The starting design is a 63-residue helical minibinder that rests its second and fourth helices against a nuclear transport factor 2 family protein from Bacillaceae. None of the binders here has been made or assayed, so all structures and binding effects are predictions.

Target sequence: MIKESFHTVLIKHLDLMQNKDIIPFLQTISEQEDISVIMPNGRLISGYKDVAEFNKDWFADIDWSLSYQIIKEECTDEMGYAVVEIEYKDVDQNGNPYNKIYYLTLIFKKNNEKWLLVHDQNTFT

Starting design: MTREERVRELAEALTPKQAKKIAQLLLMSPPDGDEEIRELRAVYRLWGRLNAANSYRVRFFRD

Here is the predicted structure of the unmutated complex.
């Protein structure tokens, strides 16, 4: 069996987010109760059900786009992390464009030889 | 018009798409944002109550 490296899964996860490809995106996150997301406004979303519902709704929106740049990444045999700079572009309720630049911290854990996201944290720049 | 009347008028006029865009902006803004963000939060919370919305975004701004 060919096993994906941490770097390969990290890039795949980010590209799937950028392309809004929800089905394979959800295959890169943990289905155990150890998945959490902290949004830029400080809200914690915890557990697969809530994280999956959040991303399904977010990816269904065609208006926004994002680009990313990996600032740093590091892994061991069992855990990996990355710090990523995001530029997020969207429109407000009146159709007026806005953009945000923020840092995304991603933490992955290897479970049964598969890298899965367990934490996603967003921080304003 | 009072602030409460303005918030209700805005919340009653929102389409579901407009409400979704407000929710996204609120998630992408500091919780102690400027007056515009505070007003949009009030508008969105009221919209959710008026529509009995069950979306993940309404859930994250309710008790």
């Amino acid at each position: 069996m060919i096993k994906e490296s941490f770097h390969t899964v990290l890039i795949k996860h980010l590209d799937l987010m950028q392309n809004k490809d929800i089905i394979p995106f959800l295959q890169t996150i943990s289905e155990q109760e150890d998945i959490s997301v902290i949004m830029p406004n400080g809200r914690l979303i915890s557990g697969y059900k809530d994280v999956a519902e959040f991303n399904k709704d977010w990816f269904a929106d065609i208006d926004w786009s994002l680009s990313y740049q990996i600032i740093k990444e590091e892994c061991t045999d069992e855990m990996g992390y990355a710090v990523v700079e995001i530029e997020y572009k969207d429109v407000d309720q009146n159709g007026n464009p806005y953009n945000k630049i923020y840092y995304l911290t991603l933490i992955f854990k290897k479970n049964n030889e598969k890298w899965l996201l367990v934490h996603d944290q967003n921080t304003f720049t | 018009m009072t602030r409460e009347e303005r918030v209700r008028e805005l919340a009653e006029a929102l389409t579901p798409k407009q409400a979704k865009k407000i929710a996204q902006l609120l998630l992408m803004s500091p919780p102690d944002g400027d007056e515009e963000i505070r007003e949009l939060r009030a508008v969105y919370r009221l919209w959710g109550r008026l529509n009995a919305a069950n979306s993940y975004r309404v859930r994250f701004f309710r008790d």

On the binder's helix 2, Lys21 forms salt bridges with target Asp61, Asp63 and Asp90, while Leu25, Leu27 and Met28 supply nonpolar packing. On helix 4, Tyr56 and Phe60 lie against target Phe54 and Ile45, respectively. Every mutation is in the binder, and each design is compared with the baseline, the best design so far.

## Design 1: Position 28

Incorporating arginine in place of Met28 is predicted to reduce affinity sharply. Methionine nestles against target Pro40, Tyr88 and Tyr102, whereas the mutant has no reliable binding mode. This largely nonpolar site probably cannot compensate for burying a charge.

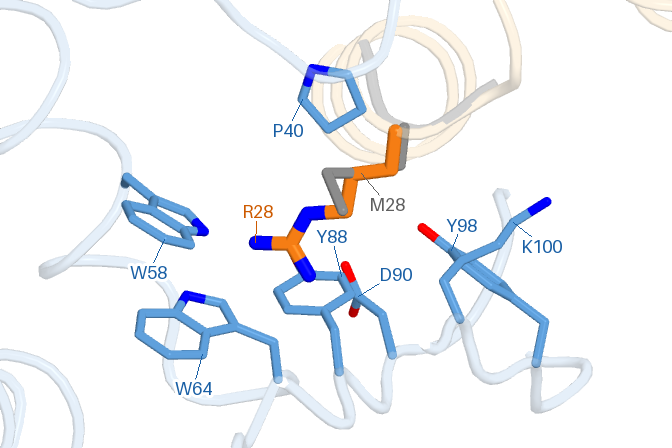
Arginine (orange) in place of Met28 (gray), overlaid on the baseline pose, with target residues (blue) including Pro40, Tyr88 and Lys100. These views use one predicted model apiece and draw its polar contacts as dashes; some don't hold up in repeat predictions, and the text doesn't count them.

## Design 2: Positions 28 and 60

What glycine in place of Met28 and asparagine in place of Phe60 do to predicted binding is weaken it greatly. No convincing complex forms. Both helices lose a hydrophobic side chain, so neither mutation can be blamed alone.

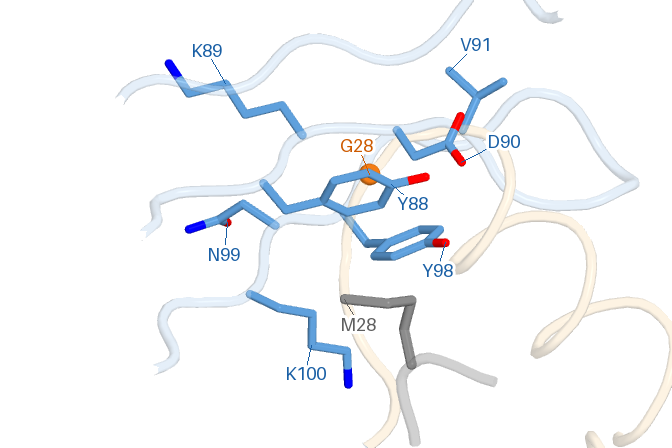
Glycine in place of Met28, overlaid on the baseline pose near target Tyr88, Tyr98 and Lys100.

## Design 3: Position 25

In a word, the prediction for tyrosine in place of Leu25 is better. Both residues lie against target Tyr98, but an aromatic ring may offer it a broader surface. Binder Met28 also gains a backbone hydrogen bond with target Lys100. This design becomes the baseline.

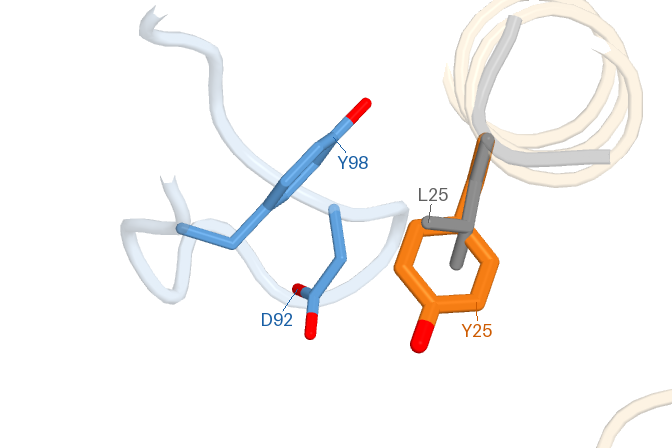
Tyrosine in place of Leu25, beside target Asp92 and Tyr98.

## Design 4: Position 21

Tyrosine in place of Lys21 seems to diminish modelled affinity severely. The binder no longer docks reliably, probably because a neutral ring cannot replace lysine's salt bridges to the target's aspartate cluster.

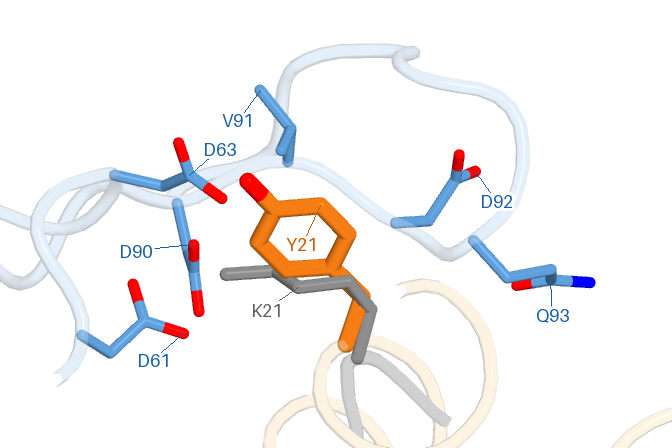
Tyrosine in place of Lys21, overlaid on the baseline pose near target Asp61, Asp63 and Asp90.

## Design 5: Position 29

With valine in place of Ser29, binding is expected to be greatly reduced. This loop serine only grazes target Asn41, Lys100 and Phe124, so lost contacts hardly explain why docking becomes uncertain. A branched side chain may distort the loop.

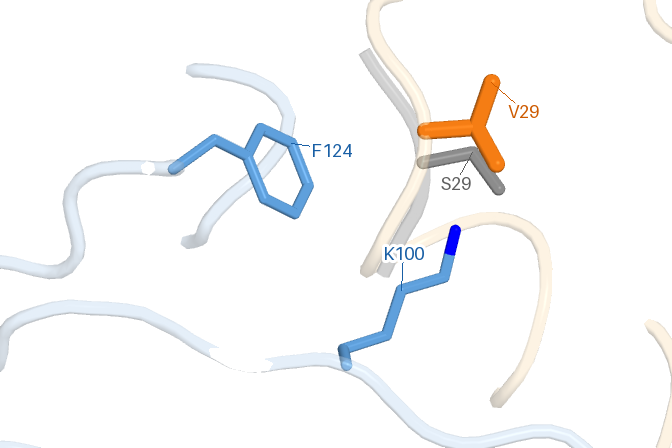
Valine in place of Ser29, overlaid on the baseline pose near target Lys100 and Phe124.

## Design 6: Position 24

This design has tyrosine in place of Gln24. Predicted affinity: much worse. Glutamine rests on target Trp58 and hydrogen-bonds to Asp61, while the mutant finds no dependable placement. The larger ring may be hard to accommodate in this baseline.

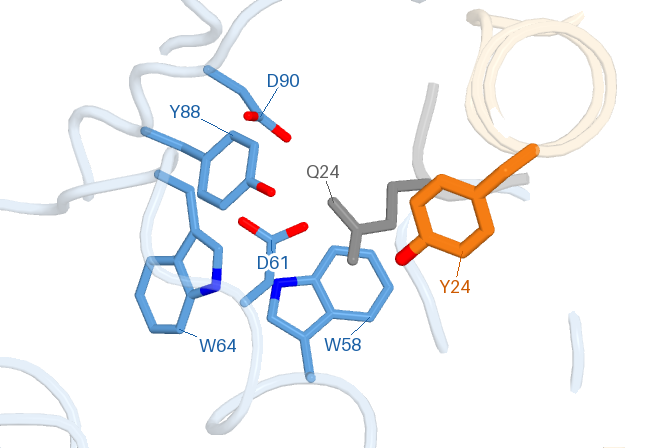
Tyrosine in place of Gln24, overlaid on the baseline pose near target Trp58 and Asp61.

## Design 7: Positions 56 and 60

Incorporating alanine in place of Tyr56 and leucine in place of Phe60 is predicted to reduce affinity. Alanine gives up tyrosine's packing against target Ile45, Asp50, Glu53 and Phe54. Leucine keeps phenylalanine's contacts and adds target Phe54, which suggests, without proving, that the loss arises at position 56.

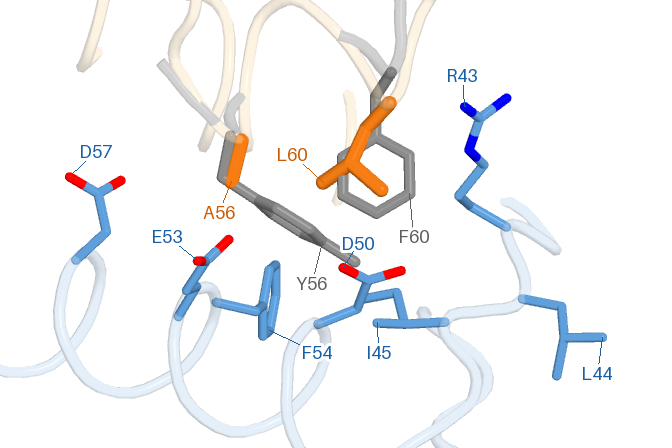
Alanine in place of Tyr56 and leucine in place of Phe60, near target Arg43, Ile45 and Phe54.

## Design 8: Position 27

What methionine in place of Leu27 does to computed binding is weaken it. The backbone hydrogen bond to target Asn41 and the contact with Met39 survive, but packing shifts from target Trp58 to Phe54. Leucine's compact branching may fit better than a flexible chain.

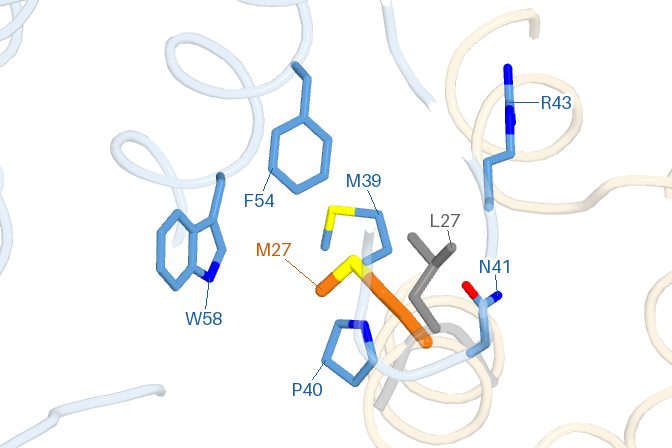
Methionine in place of Leu27, among target Met39, Asn41, Phe54 and Trp58.

## Design 9: Positions 21 and 56

In brief, the prediction for glutamate in place of Lys21 with leucine in place of Tyr56 is far worse. No credible pose emerges. Glutamate likely repels the target aspartates that lysine attracts, although leucine's share cannot be separated.

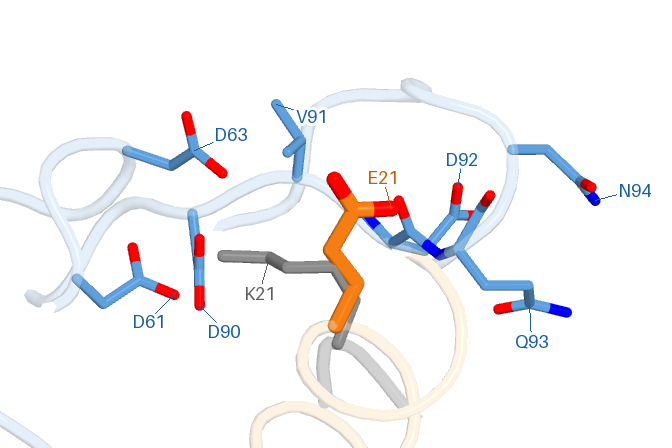
Glutamate in place of Lys21, overlaid on the baseline pose near target Asp61, Asp63 and Asp90.

## Design 10: Position 21

Tryptophan in place of Lys21 seems to diminish predicted affinity drastically, leaving no well-defined complex. Lysine also leans on target Val91, Asp92 and Gln93, but a larger packing surface apparently cannot make up for its charge.

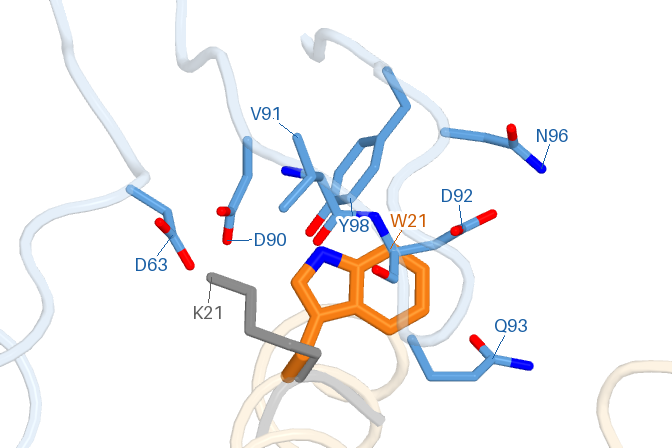
Tryptophan in place of Lys21, overlaid on the baseline pose near target Asp63, Asp90 and Gln93.

## Design 11: Position 60

With tryptophan in place of Phe60, binding is expected to be reduced. The larger ring keeps target Ile45 and reaches Asp50 and Phe54, but loses both the packing and the backbone hydrogen bond with target Arg43. Those interactions may be worth more than the added surface.

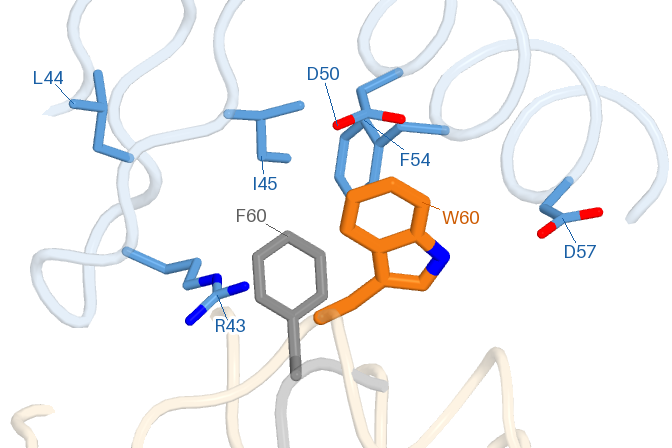
Tryptophan in place of Phe60, near target Arg43, Ile45, Asp50 and Phe54.

## Design 12: Positions 22 and 56

This design has alanine in place of Ile22 and isoleucine in place of Tyr56. Predicted affinity: improved. Alanine still touches target Gln93, and isoleucine retains target Asp50, Glu53 and Phe54 while releasing Ile45. Binder Tyr25, Leu40 and Phe60 gain contacts with target Asp92, Gln93 and Phe54, respectively, though Met28 loses its hydrogen bond. The smaller side chains may let the helices settle more snugly. Neither earns the credit alone, and both enter the baseline.

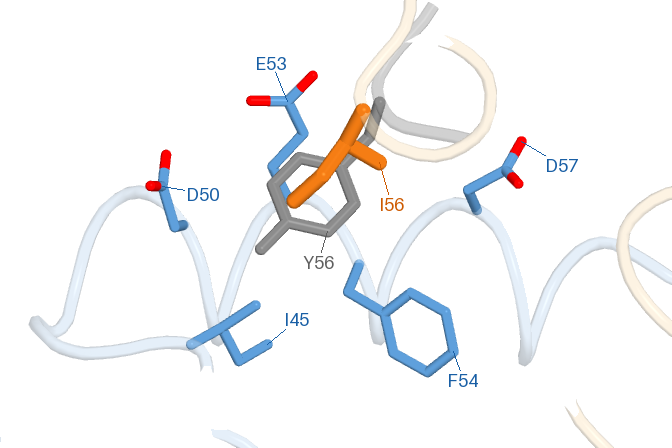
Isoleucine in place of Tyr56, near target Asp50, Glu53 and Phe54.

## Design 13: Position 60

Incorporating leucine in place of Phe60 is predicted to boost affinity. Leucine no longer lies against target Arg43, but preserves the backbone hydrogen bond to it and the packing with Ile45 and Phe54. Binder Gln24 meanwhile leaves target Tyr88 to rest on Trp58 and hydrogen-bond with Asp61 and Asp90, so the benefit may be partly indirect. Leucine joins the baseline, and alanine looks more clearly responsible for the loss in design 7.

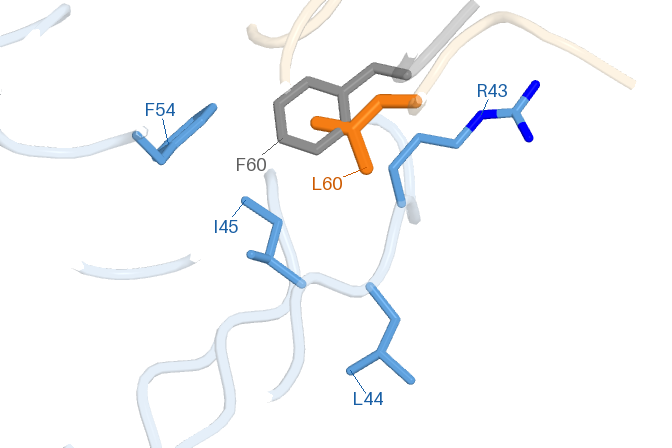
Leucine in place of Phe60, beside target Arg43, Ile45 and Phe54.

## Design 14: Position 29

What phenylalanine in place of Ser29 does to modelled binding is weaken it. The ring presses against target Lys100, which serine only brushes, so the contacts do not explain the decline. As with valine, the loop may prefer something small and polar.

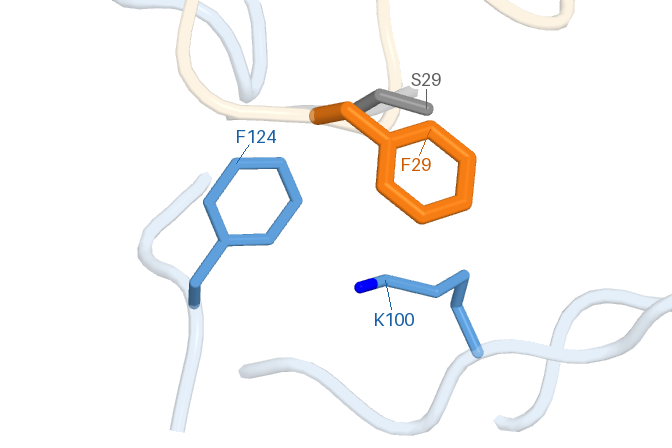
Phenylalanine in place of Ser29, beside target Lys100 and Phe124.

## Design 15: Position 24

In a word, the prediction for tyrosine in place of Gln24 on this baseline is neutral. Tyrosine stays against target Trp58 and trades hydrogen bonds with Asp61 and Asp90 for bonds with Asp57, apparently a roughly even exchange. The contrast with design 6 suggests that the ring's fit depends on the rest of the binder. The baseline keeps glutamine.

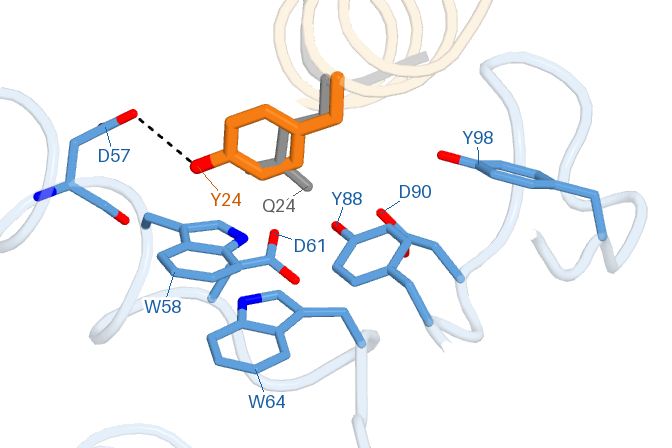
Tyrosine in place of Gln24, near target Asp57, Trp58, Asp61 and Asp90.

## Design 16: Position 60

Valine in place of Leu60 seems to diminish computed affinity. The hydrogen bond to target Arg43 and the packing with Ile45 and Phe54 give way to no lasting contact. Valine, one carbon shorter, probably cannot reach this patch.

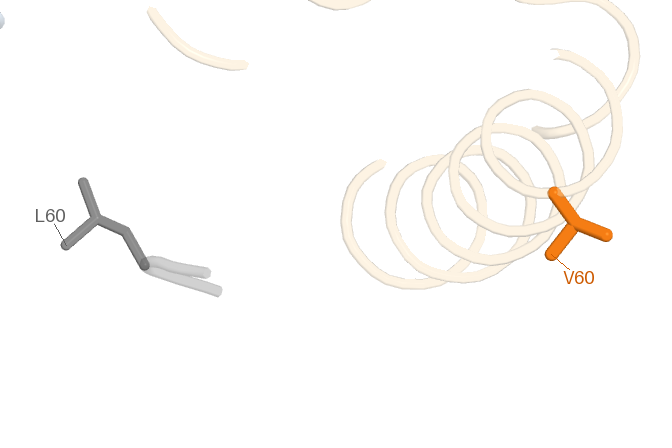
Valine in place of Leu60, with the baseline binder overlaid on the new pose and no target residue close enough to draw.

## Design 17: Positions 21 and 22

With methionine in place of Lys21 and isoleucine in place of Ala22, binding is expected to be greatly reduced. Docking becomes unreliable. Earlier baselines tolerate isoleucine here, so the likelier cause is methionine, which resembles lysine in shape but cannot form salt bridges.

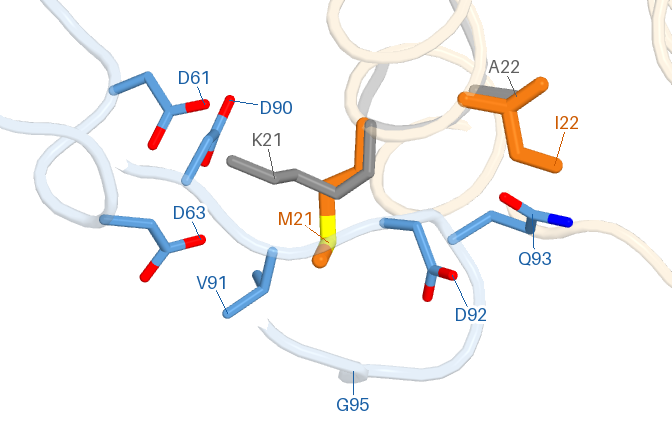
Methionine in place of Lys21 and isoleucine in place of Ala22, overlaid on the baseline pose near target Asp63, Asp90 and Gln93.

## Design 18: Position 56

This design has tryptophan in place of Ile56. Predicted affinity: worse. The ring adds target Ile45, Asp57 and Trp58, but forfeits Asp50 and a backbone hydrogen bond with Glu53. Binder Gln24, Leu27 and Met28 also lose contacts, suggesting that the bulk unsettles helix 2.

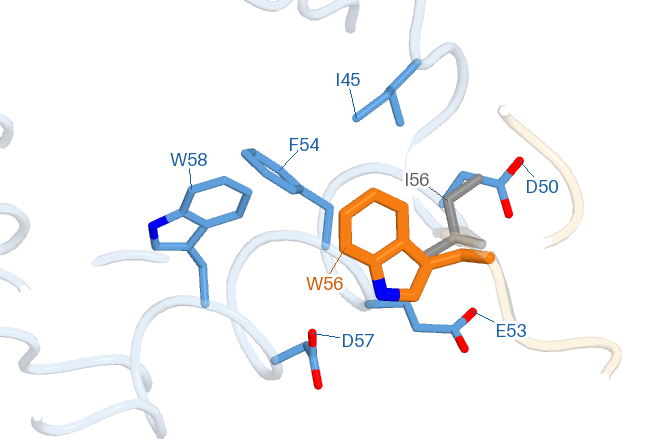
Tryptophan in place of Ile56, among target Ile45, Glu53, Phe54 and Trp58.

## Design 19: Positions 20 and 30

Incorporating methionine in place of Lys20 and glutamine in place of Pro30 is predicted to reduce affinity steeply, with no trustworthy pose. Lysine scarcely meets target Asp57, whereas proline sits against target Phe124 and may stiffen the loop. Either mutation could contribute.

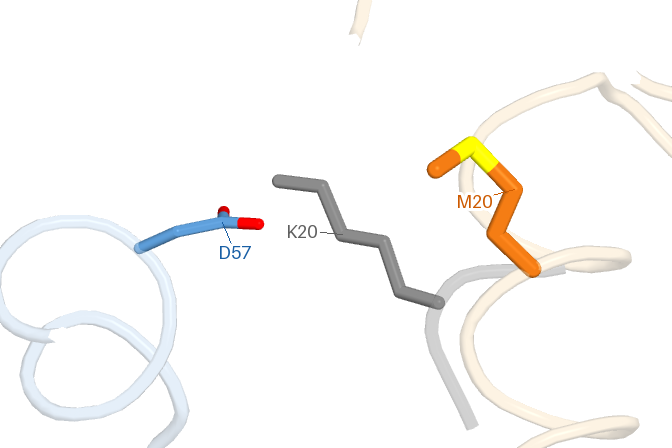
Methionine in place of Lys20, overlaid on the baseline pose near target Asp57.

## The overall best design

Design 13 ranks highest and is predicted to bind far better than the start. It carries alanine in place of Ile22, tyrosine in place of Leu25, isoleucine in place of Tyr56 and leucine in place of Phe60.

Final sequence: MTREERVRELAEALTPKQAKKAAQYLLMSPPDGDEEIRELRAVYRLWGRLNAANSIRVRLFRD

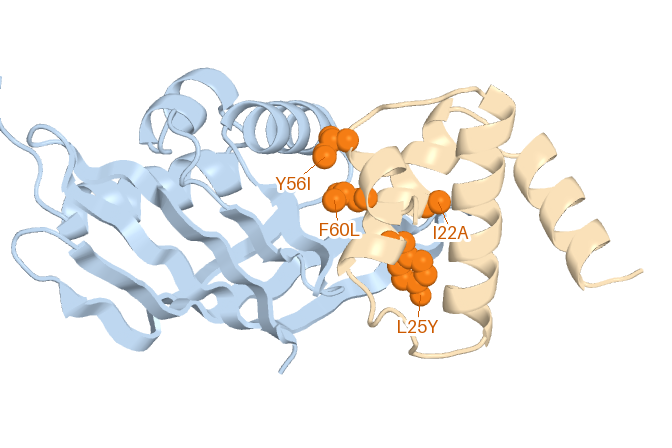
The final complex, with the target pale blue, the binder pale orange and side chains that differ from the start as orange spheres.

On the binder's helix 2, the predictions favor a positive charge, Lys21, facing target Asp61, Asp63 and Asp90. Beside it they favor aromatic Tyr25 against target Tyr98, and nonpolar Leu27 and Met28 against the surface around target Met39, Pro40, Trp58 and Tyr88. Binder position 24 suits a hydrogen-bonding glutamine, with tyrosine tolerated only in the later baseline. The following loop fares best with Ser29 and Pro30 left in place.

On helix 4, the predictions favor medium-sized aliphatic side chains, Ile56 and Leu60, over the target's Ile45 and Phe54 patch, with the backbone hydrogen bond to target Arg43 intact. They argue against removing the binder's positive charge at position 21, adding one at 28, enlarging 29, shortening 60 to valine, or placing tryptophan at 56 or 60, where touching more of the target does not bring better predicted binding.